# Editing a minibinder against a fimbrial-type adhesion protein

The target was a fimbrial-type adhesion domain-containing protein from Enterobacterales.

Target sequence: MRPSGYINTPITRGGSAPDDPRYFTWDIIAGNDSIFTSGTCAINDGKNIDIDFGQIPEWHLSASAAASRYQRRVNVPYRCKSPVSMPIKITLSADASPFSDSAIMTSNQNLGVEMYYENQQIKPGDSIRTELQSGLGSSDLNFVLVKKSSVAVSKGPFNGSAVLVMSAD

Starting binder sequence: SKHVKALYDLAKEDIDFDDFMKKLQGIMIDFVKKNFSGKSEKERDALIEEINLILIRKGDELIDEPNAKKKMVKILKILFKEALNQ

Backbone model:
């Protein structure tokens, strides 16, 4: 079995003090498996996808992704050395938040990150279905910061991580 | 009422707008939990989030205006009254 890739996403500080940022970093290393027999494939050219929400006033946080002002859109390219054309899955491998099975866990147990593909939520453990065309593909992803409903969120930096894993569909 | 008195006291505090909004949201959450204790937790959470979306929008509109804190308190008082009349 080939090693799977992983993502760390920087999520900078929540709350009212603006000058102490931390990072939520996505490290994406494309997992090759036996179905890509003729070449190496990479997600984001083997580079991390860093998603920095910046400094966040605590009162801006919402439990609703639709109302969240803290969204980050990222184009994630897929590239194989071999010019294969085939259907693929991109699986979101991440721990779910303690307050929602739909949100990626962060170091703040009342904060989570939701991932969207084509306006559909991709939950931890679920997959995007897409394709390679001559060894190339991409997905436009949207990462949305959400909080647990009806609670205060502690001030300070937070971070999280997730892994995107490519496989045959 | 106790929550209305807390709103007026909050408007007088010498704190920045971000800390004011955090405390305002705390008063709103406590109001819903105490005045709608006969509803389910899911129903209270839905009401809290509905009110909070309004507070976020109005906070952004008013943050740089004169008397922003007083205006926000007036808005939340109205929302309390409307919630109780449903």
């Amino acid at each position: 079995m080939r090693p799977s890739g992983y993502i760390n996403t920087p999520i900078t500080r929540g709350g009212s003090a603006p000058d102490d940022p931390r990072y939520f970093t996505w490290d994406i290393i494309a997992g090759n498996d036996s179905i890509f027999t003729s070449g190496t494939c990479a997600i984001n050219d083997g580079k991390n996808i860093d998603i920095d929400f910046g400094q966040i006033p605590e009162w801006h946080l919402s439990a609703s992704a639709a109302a969240s002002r803290y969204q980050r859109r990222v184009n994630v390219p897929y590239r194989c050395k071999s010019p294969v054309s085939m259907p693929i899955k991109i699986t979101l491998s991440a721990d779910a938040s303690p307050f929602s099975d739909s949100a990626i866990m962060t170091s703040n147990q009342n904060l989570g990150v939701e991932m969207y593909y084509e306006n559909q939520q991709i939950k931890p453990g679920d997959s995007i279905r897409t394709e390679l065309q001559s060894g190339l593909g991409s997905s436009d992803l949207n990462f949305v910061l959400v909080k647990k409903s009806s609670v205060a969120v502690s001030k300070g930096p937070f971070n999280g991580s997730a892994v995107l894993v490519m496989s045959a569909d | 009422s106790k929550h209305v008195k807390a709103l007026y006291d909050l408007a007088k505090e010498d704190i920045d707008f971000d800390d004011f909004m955090k405390k305002l949201q705390g008063i709103m959450i406590d109001f819903v939990k105490k005045n709608f204790s006969g509803k389910s937790e899911k129903e209270r959470d839905a009401l809290i989030e509905e009110i909070n979306l309004i507070l976020i929008r109005k906070g952004d509109e008013l943050i740089d205006e004169p008397n922003a804190k007083k205006k926000m308190v007036k808005i939340l008082k109205i929302l309390f009254k409307e919630a109780l009349n449903q």

All structures and outcomes here were predicted computationally, and none was tested by experiment.

## Design 1: Lys22Arg

The binder's Lys22, on helix 2, formed a salt bridge with the target's Glu58 but lay near its positively charged Lys155. With arginine there, the design outperformed the starting binder in silico and became the reference, the base for subsequent edits.

Arg22 kept the bridge without the close approach to Lys155, and binder Asp18 gained contact with target Thr9. Reduced charge repulsion may have helped.

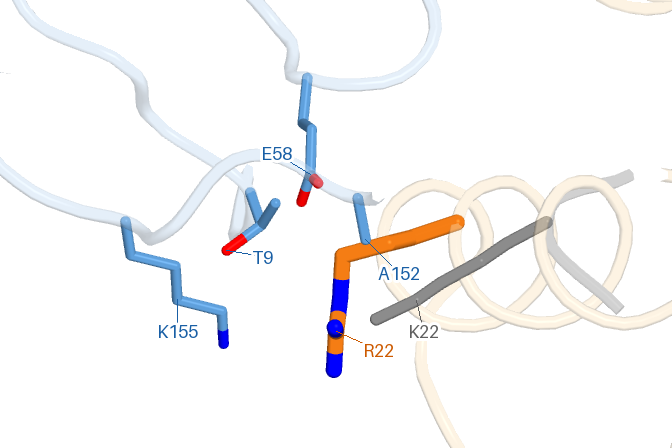
Lys22Arg, with the old side chain in gray, the new in orange, and target Thr9, Glu58, Ala152 and Lys155 in blue. These views use one predicted model apiece and draw its polar contacts as dashes; only those that persist from model to model count as bonds in the text.

## Design 2: Gln25Glu

Further along helix 2, Gln25 rested against target Trp59 and hydrogen-bonded to its backbone. The predicted effect of glutamate was strongly negative, and the edit was dropped.

The binder could no longer be placed reliably. Glutamine's amide can donate a hydrogen bond whereas charged glutamate cannot, a loss that perhaps went uncompensated in this sequence.

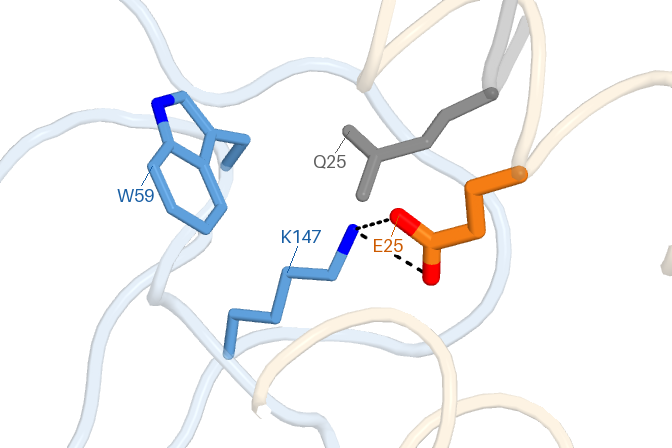
Gln25Glu beside target Trp59 and Lys147.

## Design 3: Ile78Lys

Ile78, on the binder's helix 4, had no lasting contact with the target. The lysine variant ranked about level with the reference and was not kept. Lys78 also stayed out of the interface, which probably explains the indifference.

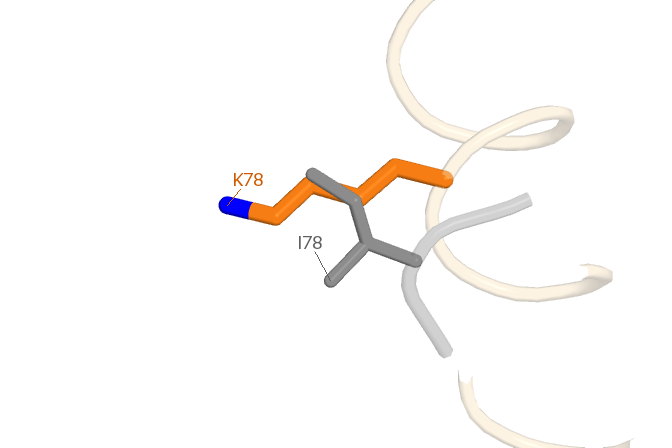
Ile78Lys, with no target residue near enough to draw.

## Design 4: Ala11Pro, Gln25Glu, Met28Arg and Glu82Ile

Of these binder residues, only Gln25 consistently touched the target, at Trp59. Ala11 lay in a loop, Met28 on helix 2 and Glu82 on helix 4. The combination ranked higher, and all four edits entered the reference.

Glu25 formed a salt bridge with target Lys147 and contacted Ala152, though it sat near the like-charged Glu58. The other new residues made no regular contacts. Binder Arg22 traded its Glu58 bridge for a hydrogen bond to the backbone of target Val153, while binder Asp18 exchanged target Thr9 for Pro57.

Since Gln25Glu alone had been damaging, its effect evidently depended on the accompanying edits. None could be credited individually.

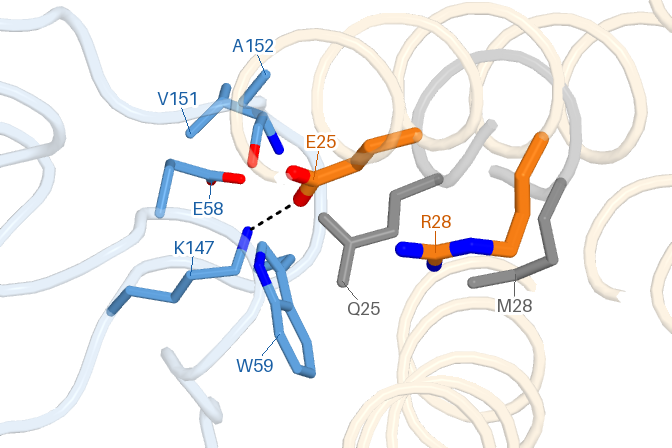
Gln25Glu and Met28Arg with target Glu58, Trp59, Lys147, Val151 and Ala152.

## Design 5: Glu25Asp

This edit shortened the binder side chain that reached target Lys147 and Ala152. The design underperformed in silico, so Glu25 stayed.

Asp25 lost both contacts yet remained near target Glu58, and binder Arg28 approached the similarly positive Lys147. One methylene shorter, aspartate seemed to pay the cost of a negative charge without reaching its partner.

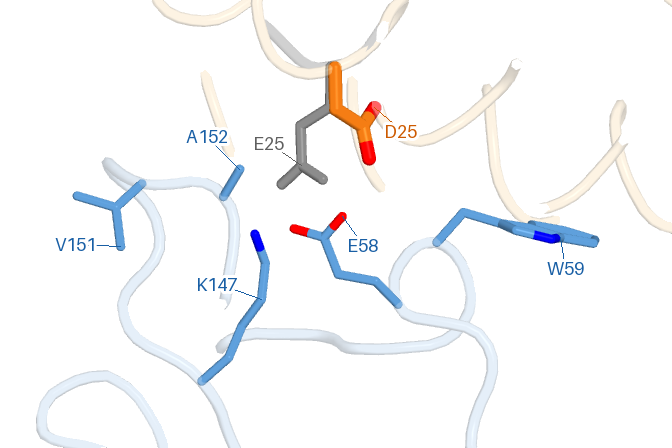
Glu25Asp among target Glu58, Trp59, Lys147, Val151 and Ala152.

## Design 6: Met21Ala, Glu49Tyr, Gly59Ser and Asp60Asn

Binder Met21, on helix 2, lay against target Trp59. On helix 3, Glu49 hydrogen-bonded to target Ser62 and the Ala63 backbone, Gly59 grazed Trp59, and Asp60 touched Trp59 while pairing with target Arg69. Together the edits ranked far lower and were discarded.

No dependable binding arrangement emerged. Reduced packing around the tryptophan and the removal of two interacting carboxylates were plausible causes, but could not be separated.

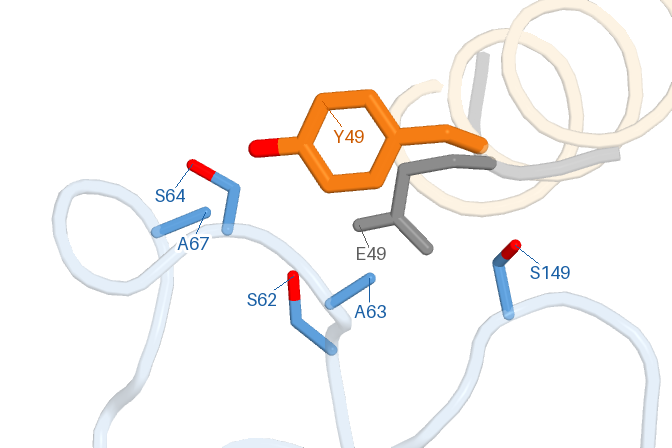
Glu49Tyr overlaid on the earlier design's pose, with target Ser62, Ala63, Ser64, Ala67 and Ser149.

## Design 7: Glu25Leu

Here a nonpolar side chain replaced binder Glu25, the partner of target Lys147 and Ala152. The predicted effect was sharply negative, leaving the reference unchanged.

Leu25 still touched Ala152 but could not form a salt bridge. Binder Arg22 regained its bridge to target Glu58, and binder Asp45 engaged target Ser149, without making up the difference. As with aspartate, losing the Lys147 pairing appeared costly.

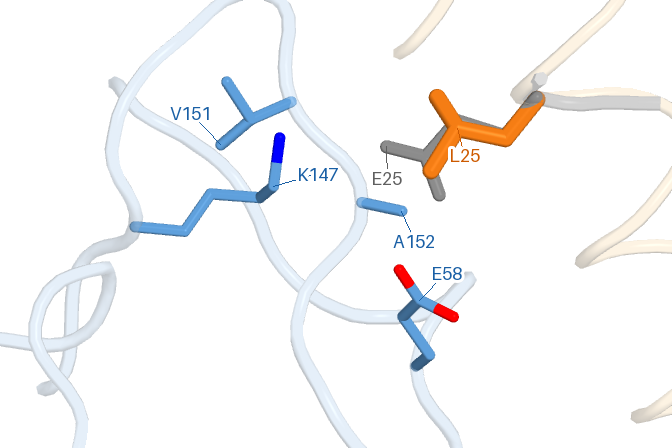
Glu25Leu near target Glu58, Lys147, Val151 and Ala152.

## Design 8: Asp45Gln

Asp45, on the binder's helix 3, only brushed target Ser149 and Ser150. Glutamine underperformed by a wide margin in silico and was rejected.

Gln45 brushed the same serines. Elsewhere, binder Asp18 lost target Pro57, while binder Leu53 and Asp60 gained contacts with target Ala67 and His60, respectively. These shifts did not explain so large a drop.

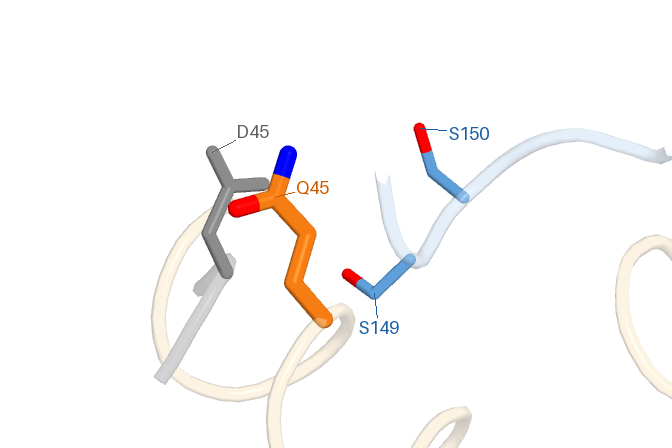
Asp45Gln beside target Ser149 and Ser150.

## Design 9: Glu25Gln, Ile29Lys, Asp45Tyr and Leu55Phe

On binder helix 2, Glu25 paired with target Lys147, and Ile29 nestled against target Ser150 and Val151. On helix 3, Asp45 skimmed target Ser149 and Ser150, and Leu55 skimmed Trp59. This design ranked far lower than the reference and was set aside.

Its position on the target was uncertain. Removing the salt bridge, introducing charge at a packing site or adding two bulky rings could each have contributed.

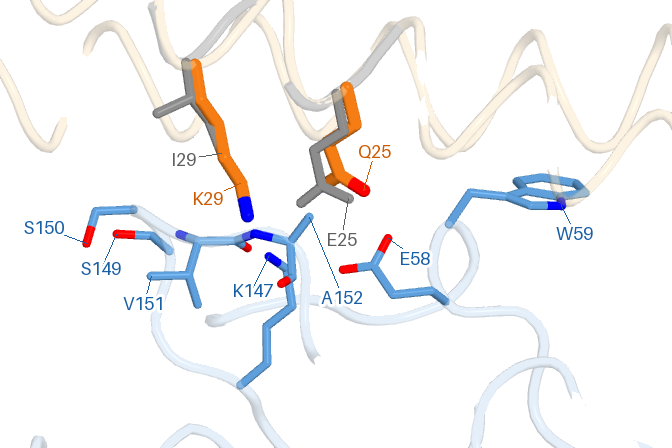
Glu25Gln and Ile29Lys overlaid on the earlier design's pose, with target residues including Lys147, Ser150, Val151 and Ala152.

## Design 10: Ile29Leu, Ile48Phe, Glu49Arg and Leu55Gln

Binder Ile29 and Ile48 met target Ser150 from helices 2 and 3. Binder Glu49 hydrogen-bonded to target Ser62 and Ala63, and Leu55 made glancing contact with target Trp59. The edits had a large negative predicted effect, and none was retained.

The modelled complex was too uncertain to read. Reversing the charge at position 49 or reshaping the packing around Ser150 might have been responsible.

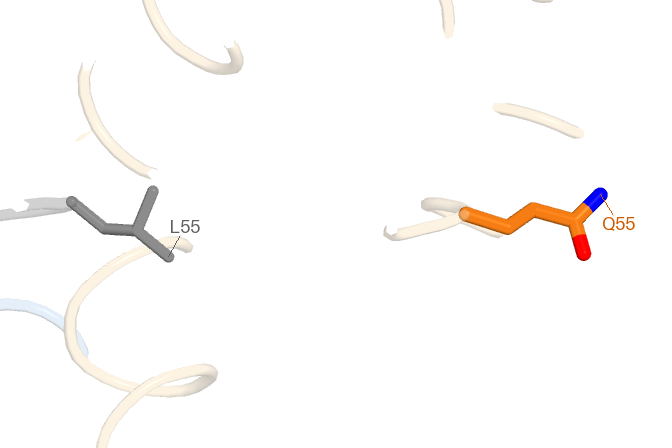
Leu55Gln overlaid on the earlier design's pose, with no target residue within drawing distance.

## Design 11: Asp19Glu, Arg22Tyr and Lys33Gln

All three sites lay on binder helix 2. Asp19 formed a salt bridge with target Lys155, and Lys33 grazed target Ser150. Arg22 touched target Glu58 and Lys155 and hydrogen-bonded to the Val153 backbone. In silico, this design outperformed the reference and replaced it.

Glu19 and Gln33 preserved their predecessors' contacts. Tyr22 did too, adding target Ala152, while binder Asp60 lost its contact with target Trp59. An uncharged ring may have suited the surface beside Lys155, although the tyrosine was never tried alone.

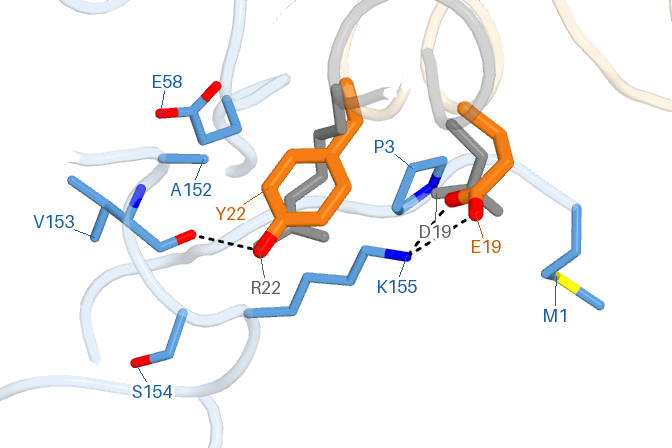
Arg22Tyr and Asp19Glu with target residues including Glu58, Ala152, Val153 and Lys155.

## Design 12: Asp16Phe, Glu25Phe and Leu53His

The binder's loop residue Asp16 had no persistent target contact, Glu25 paired with target Lys147, and Leu53 on helix 3 lightly touched target Ser62 and Ala67. The variant ranked much lower and was abandoned.

No trustworthy placement was found. Losing the Lys147 bridge would fit the aspartate and leucine results, but the other two edits could also have mattered.

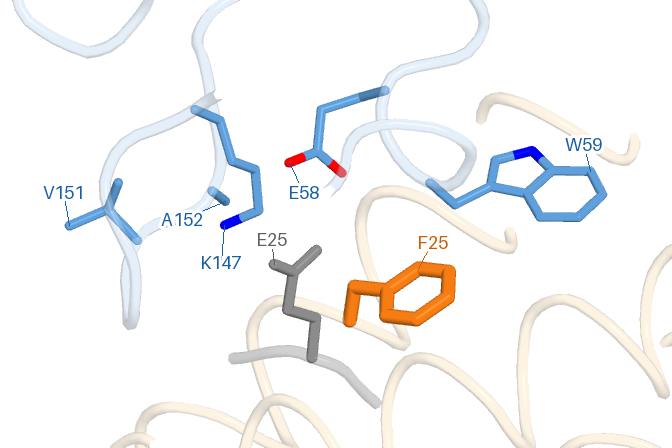
Glu25Phe with target Glu58, Trp59, Lys147, Val151 and Ala152.

## Design 13: Asn52Ser

From binder helix 3, Asn52 hydrogen-bonded to the backbone of target Leu61. Serine's predicted effect was negative, so asparagine remained.

Ser52 scarcely reached Leu61, probably because it was too short to hold the bond. A new hydrogen bond between binder Asp45 and target Ser150 apparently did not compensate.

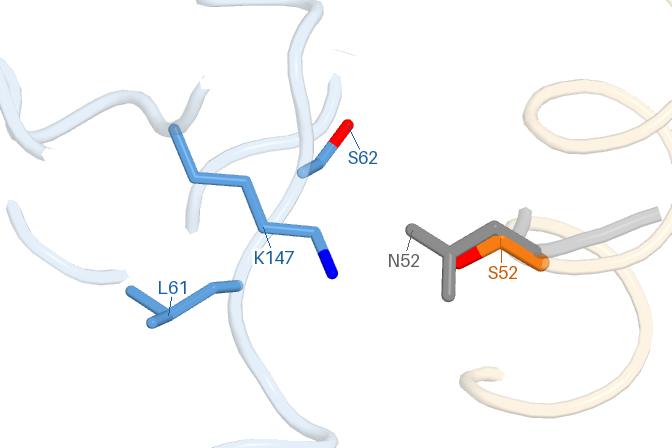
Asn52Ser near target Leu61, Ser62 and Lys147.

## Design 14: Lys23Arg

Although on helix 2, binder Lys23 made no consistent target contact. The predicted effect of arginine was essentially neutral, and the reference stood. Arg23 kept the charge and likewise found no steady partner, so presumably little changed.

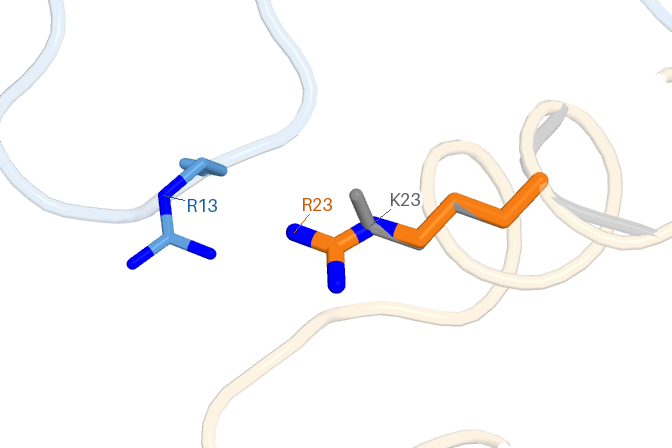
Lys23Arg with target Arg13, the old binder overlaid on the new pose.

## Design 15: Tyr8Asp

Tyr8, on binder helix 1, lay outside the interface. The aspartate variant ranked roughly level with the reference and was not adopted. Asp8 did not engage the target either, which likely made this substantial chemical change tolerable.

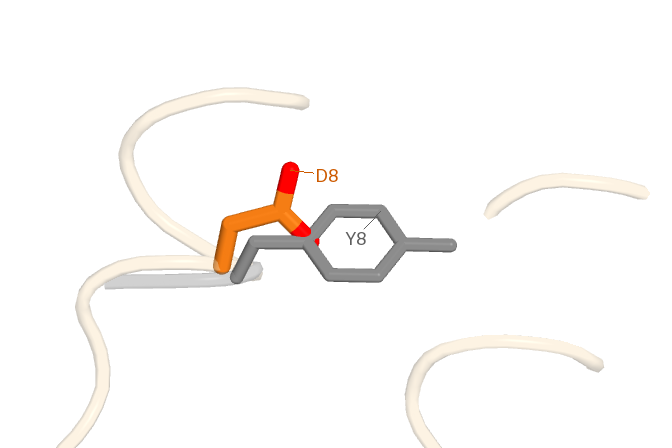
Tyr8Asp, the old binder overlaid on the new pose, with no target residue close enough to show.

## The resulting binder and what the predictions favored

Design 11 was the best overall, ranking far higher than the starting binder, with a confidently predicted interface. Relative to the start, it carried Ala11Pro, Asp19Glu, Lys22Tyr, Gln25Glu, Met28Arg, Lys33Gln and Glu82Ile.

Final binder sequence: SKHVKALYDLPKEDIDFDEFMYKLEGIRIDFVQKNFSGKSEKERDALIEEINLILIRKGDELIDEPNAKKKMVKILKILFKIALNQ

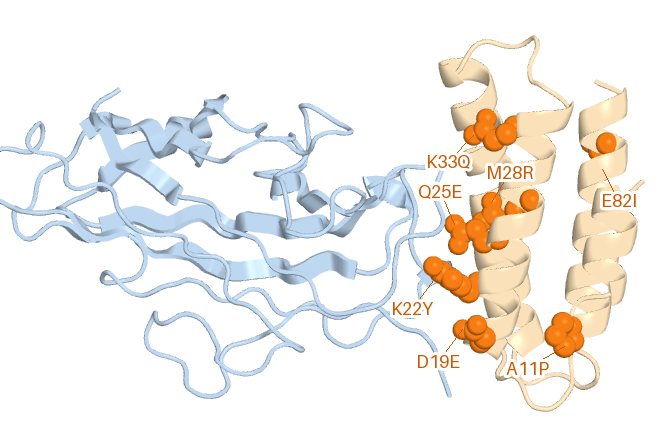
The final complex, with the target pale blue, the binder pale orange and side chains differing from the start as orange spheres.

The predictions favored an interface built from binder helices 2 and 3. Nonpolar Phe17 and Met21, with hydrogen-bonding Asp18, gathered around target Trp59, while binder Ile29 and Ile48 met target Ser150. Acidic binder residues at 19, 25 and 60 paired with target Lys155, Lys147 and Arg69, respectively. Binder Tyr22 combined broad packing with a bond to the target backbone, and Glu49 and Asn52 hydrogen-bonded to the target's Leu61–Ser64 loop. Many of these roles rested on modelled contacts rather than isolated edits.

Single edits argued for polar side chains with enough reach: asparagine at 52 and glutamate at 25, the latter only once its companion edits were present. The predictions disfavored shortening either, putting leucine at 25 or glutamine at 45, and the combinations that replaced Ile29 or Glu49. Edits outside the interface at 8, 23 and 78 offered no predicted gain.